Designing a minibinder against a bacterial DUF1492 domain-containing protein

The target was a bacterial DUF1492 domain-containing protein.

Target sequence: MSKHIKRYLSRYREACDELDSLTEEHERIISNIMSITPSYGGDSGPSGAKDKVGDGVAELVDHCRKIDDEIKYYIAVRDDVRSVVREVMHENVTCGQSLHYRYIMGWSPIVVASNMGYSERQERDIHRKALERARKIVERRGTAQSPPQTAAFPVV

Starting binder sequence: MSERMKELLEELKRLKKEVKERKGSVDARILRLQLMSGASAALILAYDEGMTPEEIKEFFKEVFE

Co-folded model of the target and the binder:
Amino acid sequence: MSKHIKRYLSRYREACDELDSLTEEHERIISNIMSITPSYGGDSGPSGAKDKVGDGVAELVDHCRKIDDEIKYYIAVRDDVRSVVREVMHENVTCGQSLHYRYIMGWSPIVVASNMGYSERQERDIHRKALERARKIVERRGTAQSPPQTAAFPVV
Amino acid sequence: MSERMKELLEELKRLKKEVKERKGSVDARILRLQLMSGASAALILAYDEGMTPEEIKEFFKEVFE
């Protein structure tokens, strides 16, 4: 089975990691604002705490713009991977469930096999077949449309 | 605290609950990030309205802690 199809489907969980990184940075900026105390004359001095809050707000504005720029890409990745998994599921429910658990839910093969009521070997065989179905779908979509680097495949 | 800020705070609390209930998905992460961005818009508005750092901290405790 092609390593490229596993990489393609793994973009969903990788998007989760990138979204977590954006969230953590945003939380850090907010936490810095929330940690500002009235020291160095902040509440009685001319501008200490207000200057630090203003700096934090400016950083927050910049990060909101970064979120707006990047979130559209992650939504597209979400929709793209889900669409492929959904199409596999329409062809074969068991294959689609394997991909859903592995690539959408991020479950280990052992957990997937247990939840589907299969042995680990049986689930590995199902997964292999599911990847082949997904590969064909992705290849067909790629030959039907020339994707720009920032555009998702048509997901309908 | 303005009525707009109170309404925004209540909306953010509802979204925070929804994010917890949908854990582990890209959807949950996107909703959390949208919640954080909305809270940030509220913080910017509060700063522009002249709220003190102390008032801002109180407003955001329930959202971020």
């Amino acid at each position: 089975m092609s390593k490229h199809i596993k990489r393609y489907l793994s973009r969903y969980r990788e998007a989760c990691d990138e979204l977590d990184s954006l969230t953590e940075e945003h939380e850090r900026i907010i936490s810095n604002i929330m940690s500002i105390t009235p020291s160095y004359g902040g509440d009685s001095g001319p501008s200490g705490a207000k200057d630090k809050v203003g700096d934090g707000v400016a950083e927050l504005v910049d990060h909101c713009r970064k979120i707006d720029d990047e979130i559209k890409y992650y939504i597209a990745v979400r929709d793209d991977v889900r669409s492929v998994v959904r199409e596999v599921m329409h062809e074969n429910v068991t294959c689609g469930q394997s991909l859903h658990y592995r690539y959408i839910m991020g479950w280990s093969p052992i957990v997937v096999a247990s939840n589907m009521g299969y042995s680990e070997r049986q689930e590995r065989d199902i997964h292999r077949k599911a990847l082949e179905r997904a590969r064909k779908i992705v290849e067909r979509r790629g030959t039907a449309q020339s994707p720009p680097q920032t555009a998702a495949f048509p997901v309908v | 605290m303005s009525e707009r800020m109170k309404e925004l705070l209540e909306e953010l609390k509802r979204l925070k609950k929804e994010v917890k209930e949908r854990k582990g998905s890209v959807d949950a992460r996107i909703l959390r990030l949208q919640l954080m961005s909305g809270a940030s818009a509220a913080l910017i508005l509060a700063y522009d309205e002249g709220m003190t750092p102390e008032e801002i901290k109180e407003f955001f405790k329930e959202v971020f802690e």

Every structure and every effect on binding described here was computed rather than measured in an experiment.

1. The binder replacement D27L, in helix 2, was predicted to diminish binding relative to the starting design. It exchanged a negatively charged side chain for a hydrophobic one. Neither binder could be placed reliably on the target, so no contact could explain the result. The starting design remained the running best.

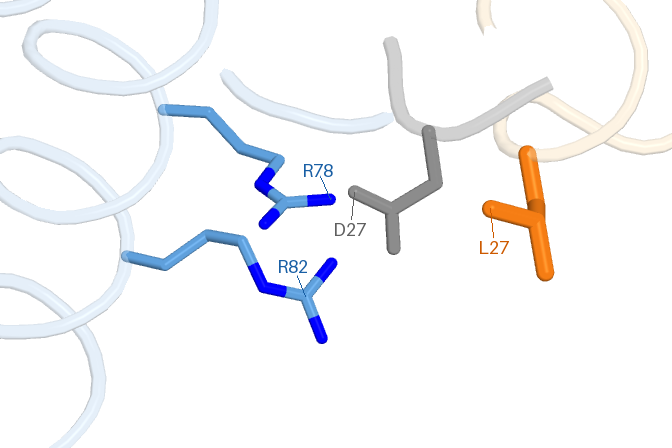
Binder replacement D27L is shown with target R78 and R82, with the old side chain in gray, the new one in orange and the target residues in blue. Throughout, dashed lines are the polar contacts of just the one model drawn; the text follows the consensus of the predictions, so the two can differ.

2. P53F, in binder helix 3, was predicted to be neutral. A large aromatic side chain took the place of a compact proline, but the binder's position on the target stayed uncertain, leaving no contacts to interpret. The replacement was not kept.

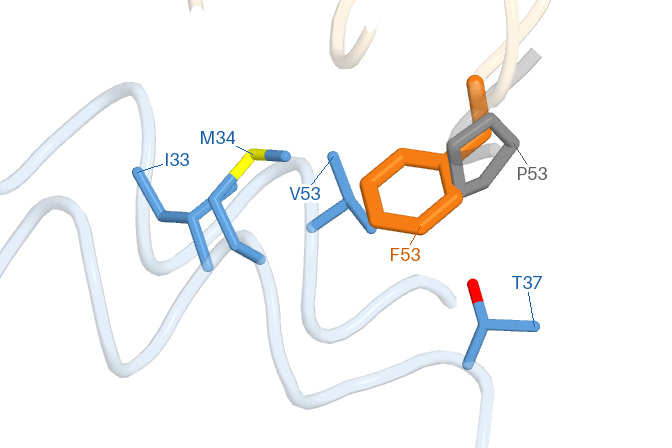
Binder replacement P53F is shown with target I33, M34, T37 and V53.

3. I30L and S37Q, made together in binder helix 2, were expected to enhance affinity. The binder now took up a defined position, with its L30 resting against target L19, I75 and R78 and its Q37 grazing target H26, I67 and I71. Leucine branches farther from the backbone than isoleucine and may have fitted this largely hydrophobic patch better, although neither replacement was tested alone. Both were carried forward in the new running best.

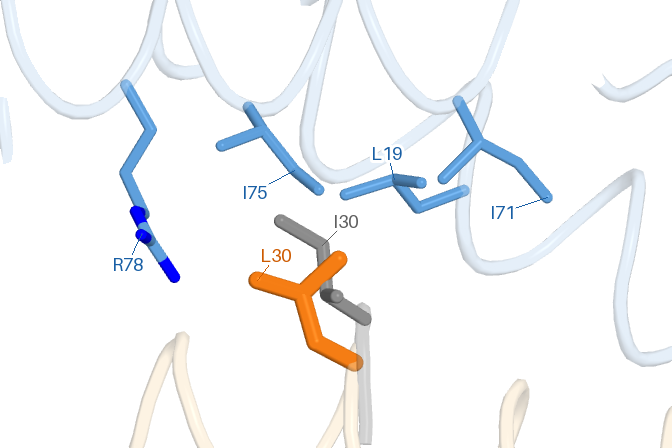
Binder replacement I30L is shown with target L19, I71, I75 and R78.

4. L33F, in binder helix 2, was predicted to boost binding greatly. The leucine had lain against target L22, T23 and I71, and the phenylalanine kept these partners while also reaching target L19, H26 and I67. Its broad ring probably covered this mostly nonpolar surface more fully. Elsewhere, binder L43 gained contact with target I30, while binder V26 and L30 parted from target Y12 and R78, respectively. This design became the running best.

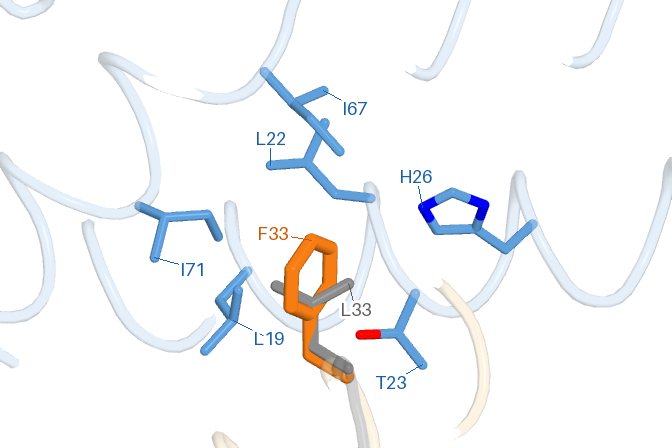
Binder replacement L33F is shown with target L19, L22, T23, H26, I67 and I71.

5. For D27S with F33L, both in binder helix 2, the predicted effect was strongly negative. Binder D27 had formed a salt bridge with target R78, whereas the uncharged serine found no lasting partner. Leucine at binder position 33 still met target L19, T23 and I71 but lacked the ring's contacts with target L22, H26 and I67. The reversal agreed with the earlier advantage of phenylalanine over leucine, though the lost salt bridge may also have mattered. Neither replacement was kept.

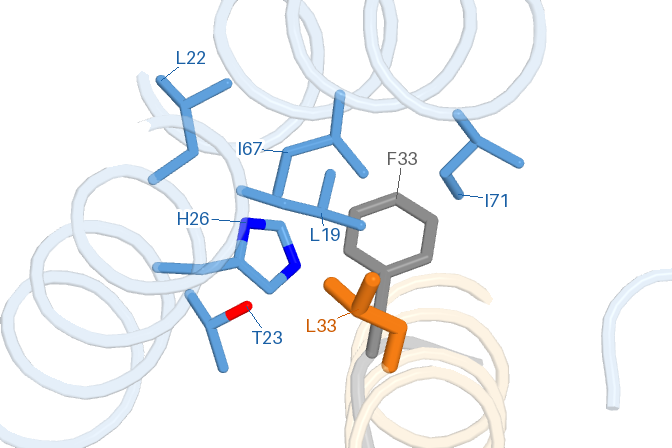
Binder replacement F33L is shown with target L19, L22, T23, H26, I67 and I71.

6. A39I, in binder helix 2, was expected to reduce affinity. The alanine had only brushed target I30, while the isoleucine pressed against it, and binder P53 gained contact with target I36. However, binder R29 no longer nestled against target D20, and binder F33 lost target L19 and H26. The added bulk may have improved the local fit at the expense of contacts farther along the helix. The running best kept its alanine.

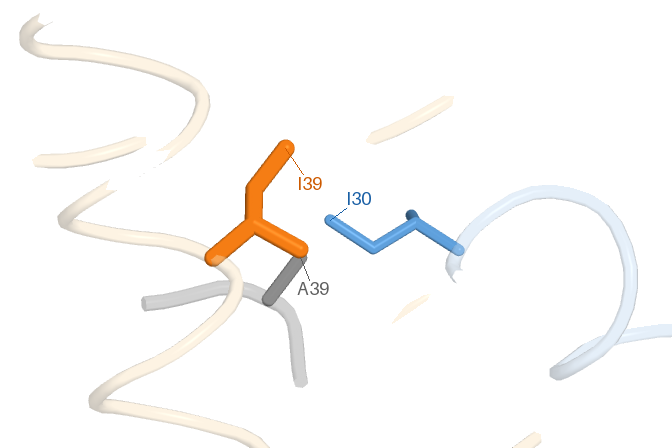
Binder replacement A39I is shown with target I30.

7. F33N and Q37T, in binder helix 2, were together predicted to leave binding about the same. The binder shifted, and the ring's extensive contacts gave way to hydrogen bonds from N33 to target T23 and R78. Binder T37 lay against target I71, whereas Q37 had met target H26. Binder R29 gained a salt bridge to target D17, binder L30 regained target R78, and binder M36 made a backbone hydrogen bond to target H26. In exchange, binder R29 lost its close fit with target L19 and D20, and binder S40 lost target L60. The new polar interactions may have compensated for the missing ring, but the running best was unchanged.

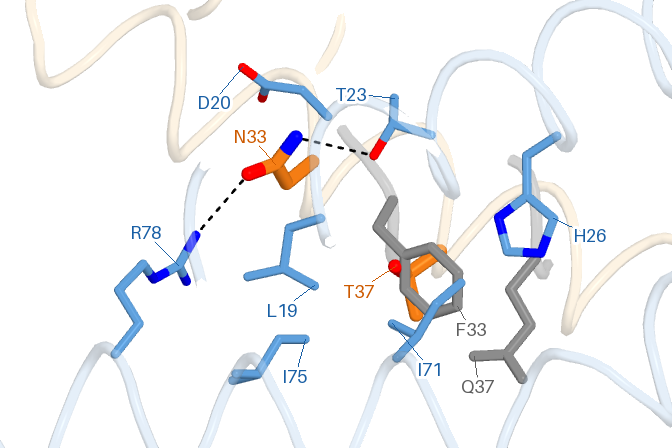
Binder replacements F33N and Q37T are shown with target L19, D20, T23, H26, I71, I75 and R78.

8. Combining S40A in binder helix 2 with E54Q in helix 3 was predicted to be neutral. Alanine preserved the serine's contact with target L60 but, lacking a hydroxyl, gave up its hydrogen bond to target H26. Binder E54 had skimmed target Y40, while Q54 had no persistent partner. Binder I56 gained contact with target M34, so the hydrogen bond may have been either dispensable or compensated for. Neither replacement was carried forward.

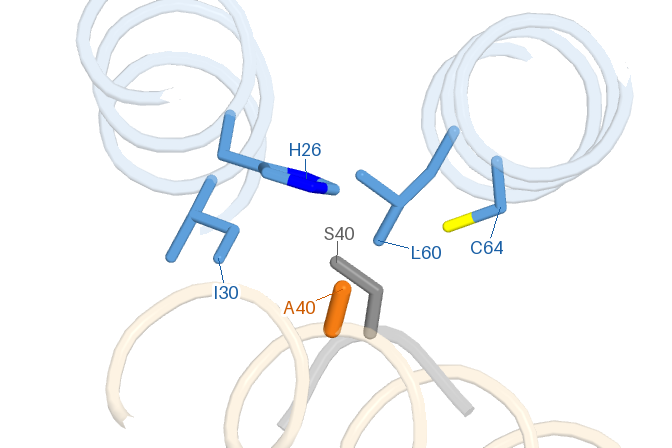
Binder replacement S40A is shown with target H26, I30, L60 and C64.

9. E54Q alone, in binder helix 3, was expected to leave affinity essentially unchanged. A glancing contact with target Y40 was traded for an equally faint one with target P38 in the same loop. The negative charge seemed to matter little at this edge of the interface, and the running best retained E54.

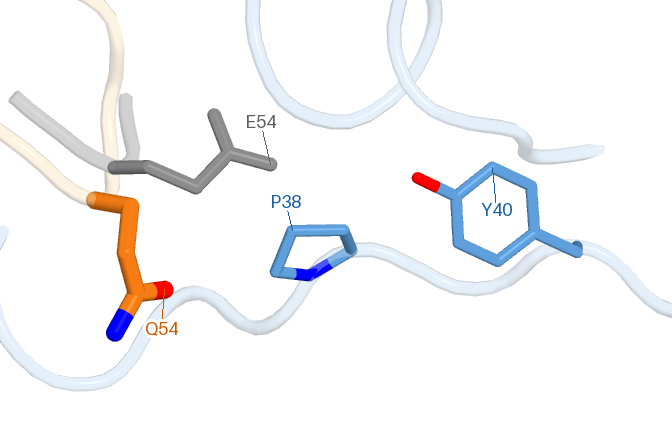
Binder replacement E54Q is shown with target P38 and Y40.

10. The predicted effect of A28Y, in binder helix 2, was negligible. Neither alanine nor tyrosine engaged the target consistently, so the larger side chain apparently added no useful surface. A contact appeared elsewhere, between binder Y47 and target K50, but the design did not displace the running best.

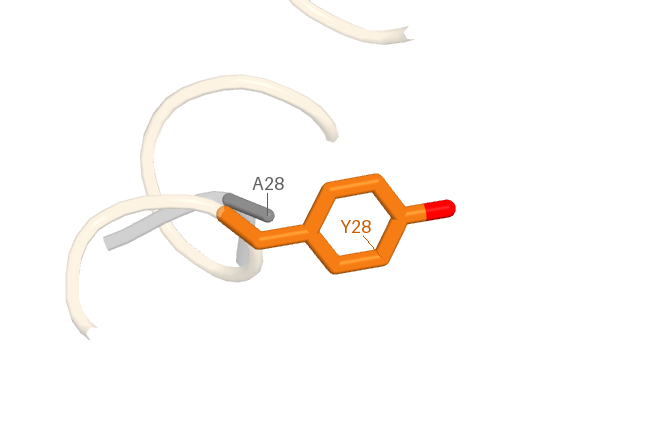
Binder replacement A28Y is shown, with no target residue near enough to be drawn.

11. R29E with A39P, both in binder helix 2, was predicted to be highly deleterious. Binder R29, although close to the like-charged target R13, had formed a salt bridge with target D20 and lain along target C16, L19 and D20. Binder A39 had lightly touched target I30. The new design could not be positioned with confidence. Glutamate may have been repelled by target D20, and proline, which lacks a backbone amide hydrogen, may have disrupted the helix. Their effects could not be separated, and both were discarded.

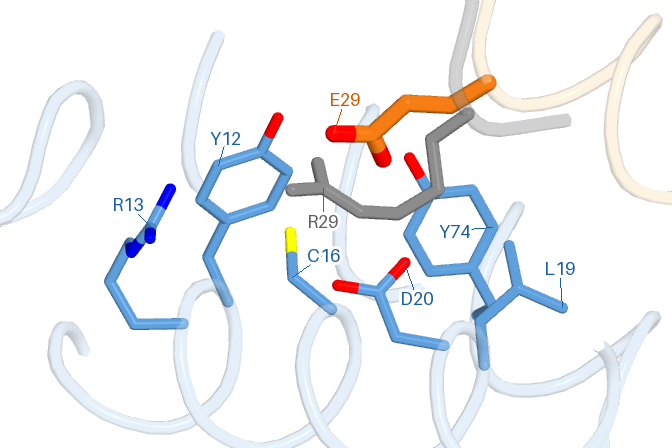
Binder replacement R29E is overlaid on the earlier design's pose, with target Y12, R13, C16, L19, D20 and Y74.

12. R29S in binder helix 2 and K57L in helix 3 were expected to reduce affinity sharply. The short serine held none of the arginine's contacts, including the salt bridge to target D20, while the leucine sat against target M34 as the lysine had. Binder L43 also lost target I30, and binder I44 lost target V57 and L60. Removal of the arginine was a plausible cause, but a contribution from K57L could not be excluded. The running best stayed as it was.

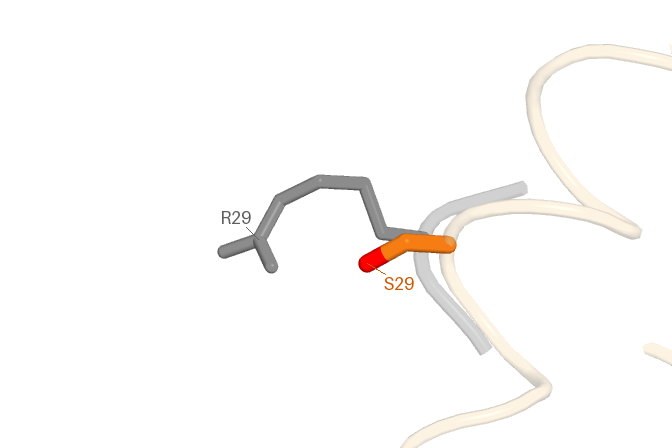
Binder replacement R29S is shown with the old binder overlaid on the new pose and no target residue near enough to be drawn.

13. D48E, in binder helix 2, was predicted to make no appreciable difference to binding. It lengthened the side chain while preserving its charge, and neither residue had a stable target partner in these models. D48 was retained.

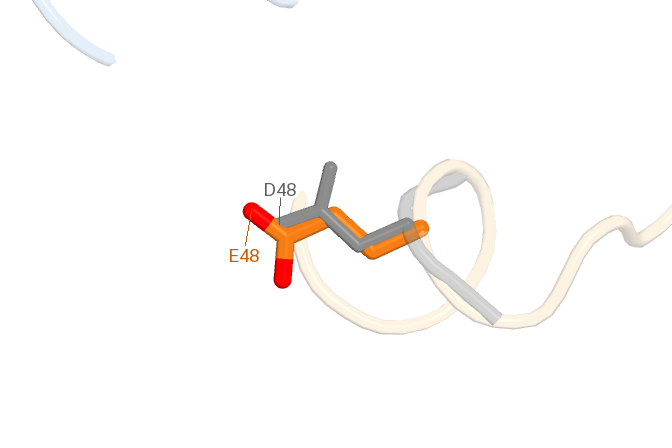
Binder replacement D48E is shown, with no target residue close enough to appear.

14. L30A and L43E, in binder helix 2, were predicted to diminish binding severely. Binder L30 had rested on target Y74 and I75, and binder L43 on target I30, I33 and L60. With both replaced, the binder no longer had a reliable placement. Alanine probably left the first patch poorly covered, while glutamate would have brought a charge into the second, where shedding water is costly. Either change could have been responsible, and neither was kept.

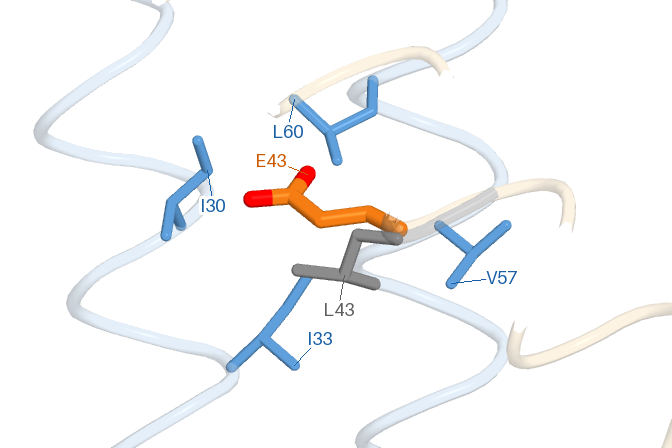
Binder replacement L43E is overlaid on the earlier design's pose, with target I30, I33, V57 and L60.

15. L45K, in binder helix 2, was predicted to be beneficial. Neither side chain made lasting contact with the target, so direct interactions did not explain the gain. The binder shifted, bringing its F33 against target I75 and its M36 against target I30, with a backbone hydrogen bond from M36 to target H26. Binder R29 moved away from the like-charged target R13 and also left target C16 and L19. Lysine may have suited a position outside the interface and indirectly favored this arrangement. The design became the running best.

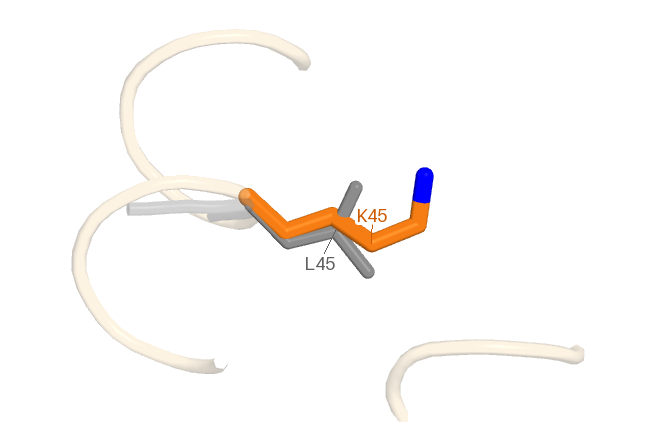
Binder replacement L45K is shown with the old binder overlaid on the new pose and no target residue close enough to appear.

16. For F33S with Q37N, in binder helix 2, the predicted effect was neutral. Binder F33 had lain against target I71 and I75, and binder Q37 against target I71. The serine only grazed target T23, and the asparagine only brushed target H26 and I71. These sparser contacts did not explain the tolerance, but the ring again appeared dispensable when position 37 changed with it. The running best kept F33 and Q37.

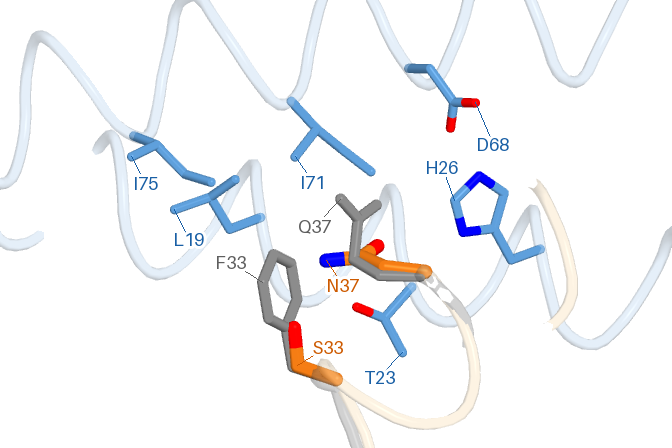
Binder replacements F33S and Q37N are shown with target L19, T23, H26, D68, I71 and I75.

17. E54D and F64L, in binder helix 3, were expected to reduce affinity. The shorter D54 lost faint contacts with target P38 and Y40, and L64 reached only target I30, whereas F64 had also covered target M34. Binder S40, L43 and F60 gained target C64, L60 and I33, respectively, but binder F33 lost target I75, and binder M36 lost target I30 and its hydrogen bond to target H26. Since position 54 had tolerated glutamine, loss of the ring seemed the likelier cause, although it was not isolated. Neither replacement was kept.

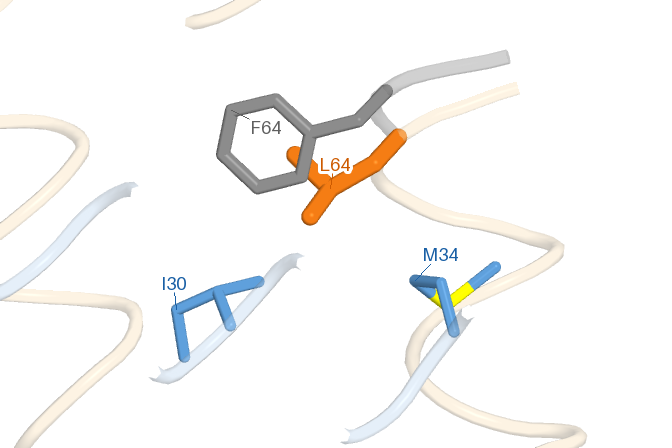
Binder replacement F64L is shown with target I30 and M34.

The best design overall was design 15, which carried I30L, L33F, S37Q and L45K. It had a confidently modelled interface and was predicted to bind far better than the starting design.

Final binder sequence: MSERMKELLEELKRLKKEVKERKGSVDARLLRFQLMQGASAALIKAYDEGMTPEEIKEFFKEVFE

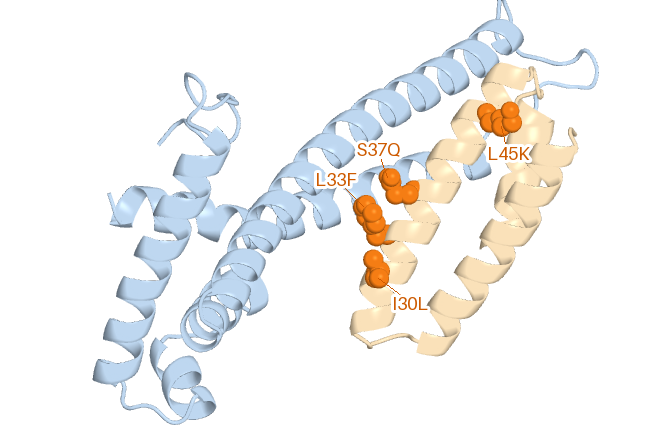
The whole final complex is shown with the target in pale blue, the binder in pale orange and the side chains that differ from the start as orange spheres.

The predictions favored a binder that covered the target's hydrophobic helical surface. In binder helix 2, F33 and Q37 met target I71, M36 and a small A39 met target I30, and L43, I44 and Y47 covered a patch including target I33, V57, V61 and C64. In binder helix 3, aromatic F60 and F64 lay over target I30 and M34, with binder K57 and K61 also against M34. Complementary polar groups accompanied this core: binder R29, R32 and D48 formed salt bridges with target D20, E27 and R65, respectively, and binder S40 hydrogen-bonded to target H26 and D68. Most of these roles were inferred from the model and not tested singly.

At binder position 33, the predictions strongly preferred phenylalanine to leucine, although small polar residues were tolerated alongside changes at 37. They also favored L30 together with Q37, and lysine over leucine at the noncontacting position 45, while the replacements at 28 and 48, and glutamine at 54, offered nothing. They argued against added bulk at 39 and, in the starting design, leucine at 27. On the less direct evidence of paired replacements, they also discouraged removing R29, putting proline in helix 2, placing a charge at 43, or shrinking the hydrophobic side chains at 30 and 64.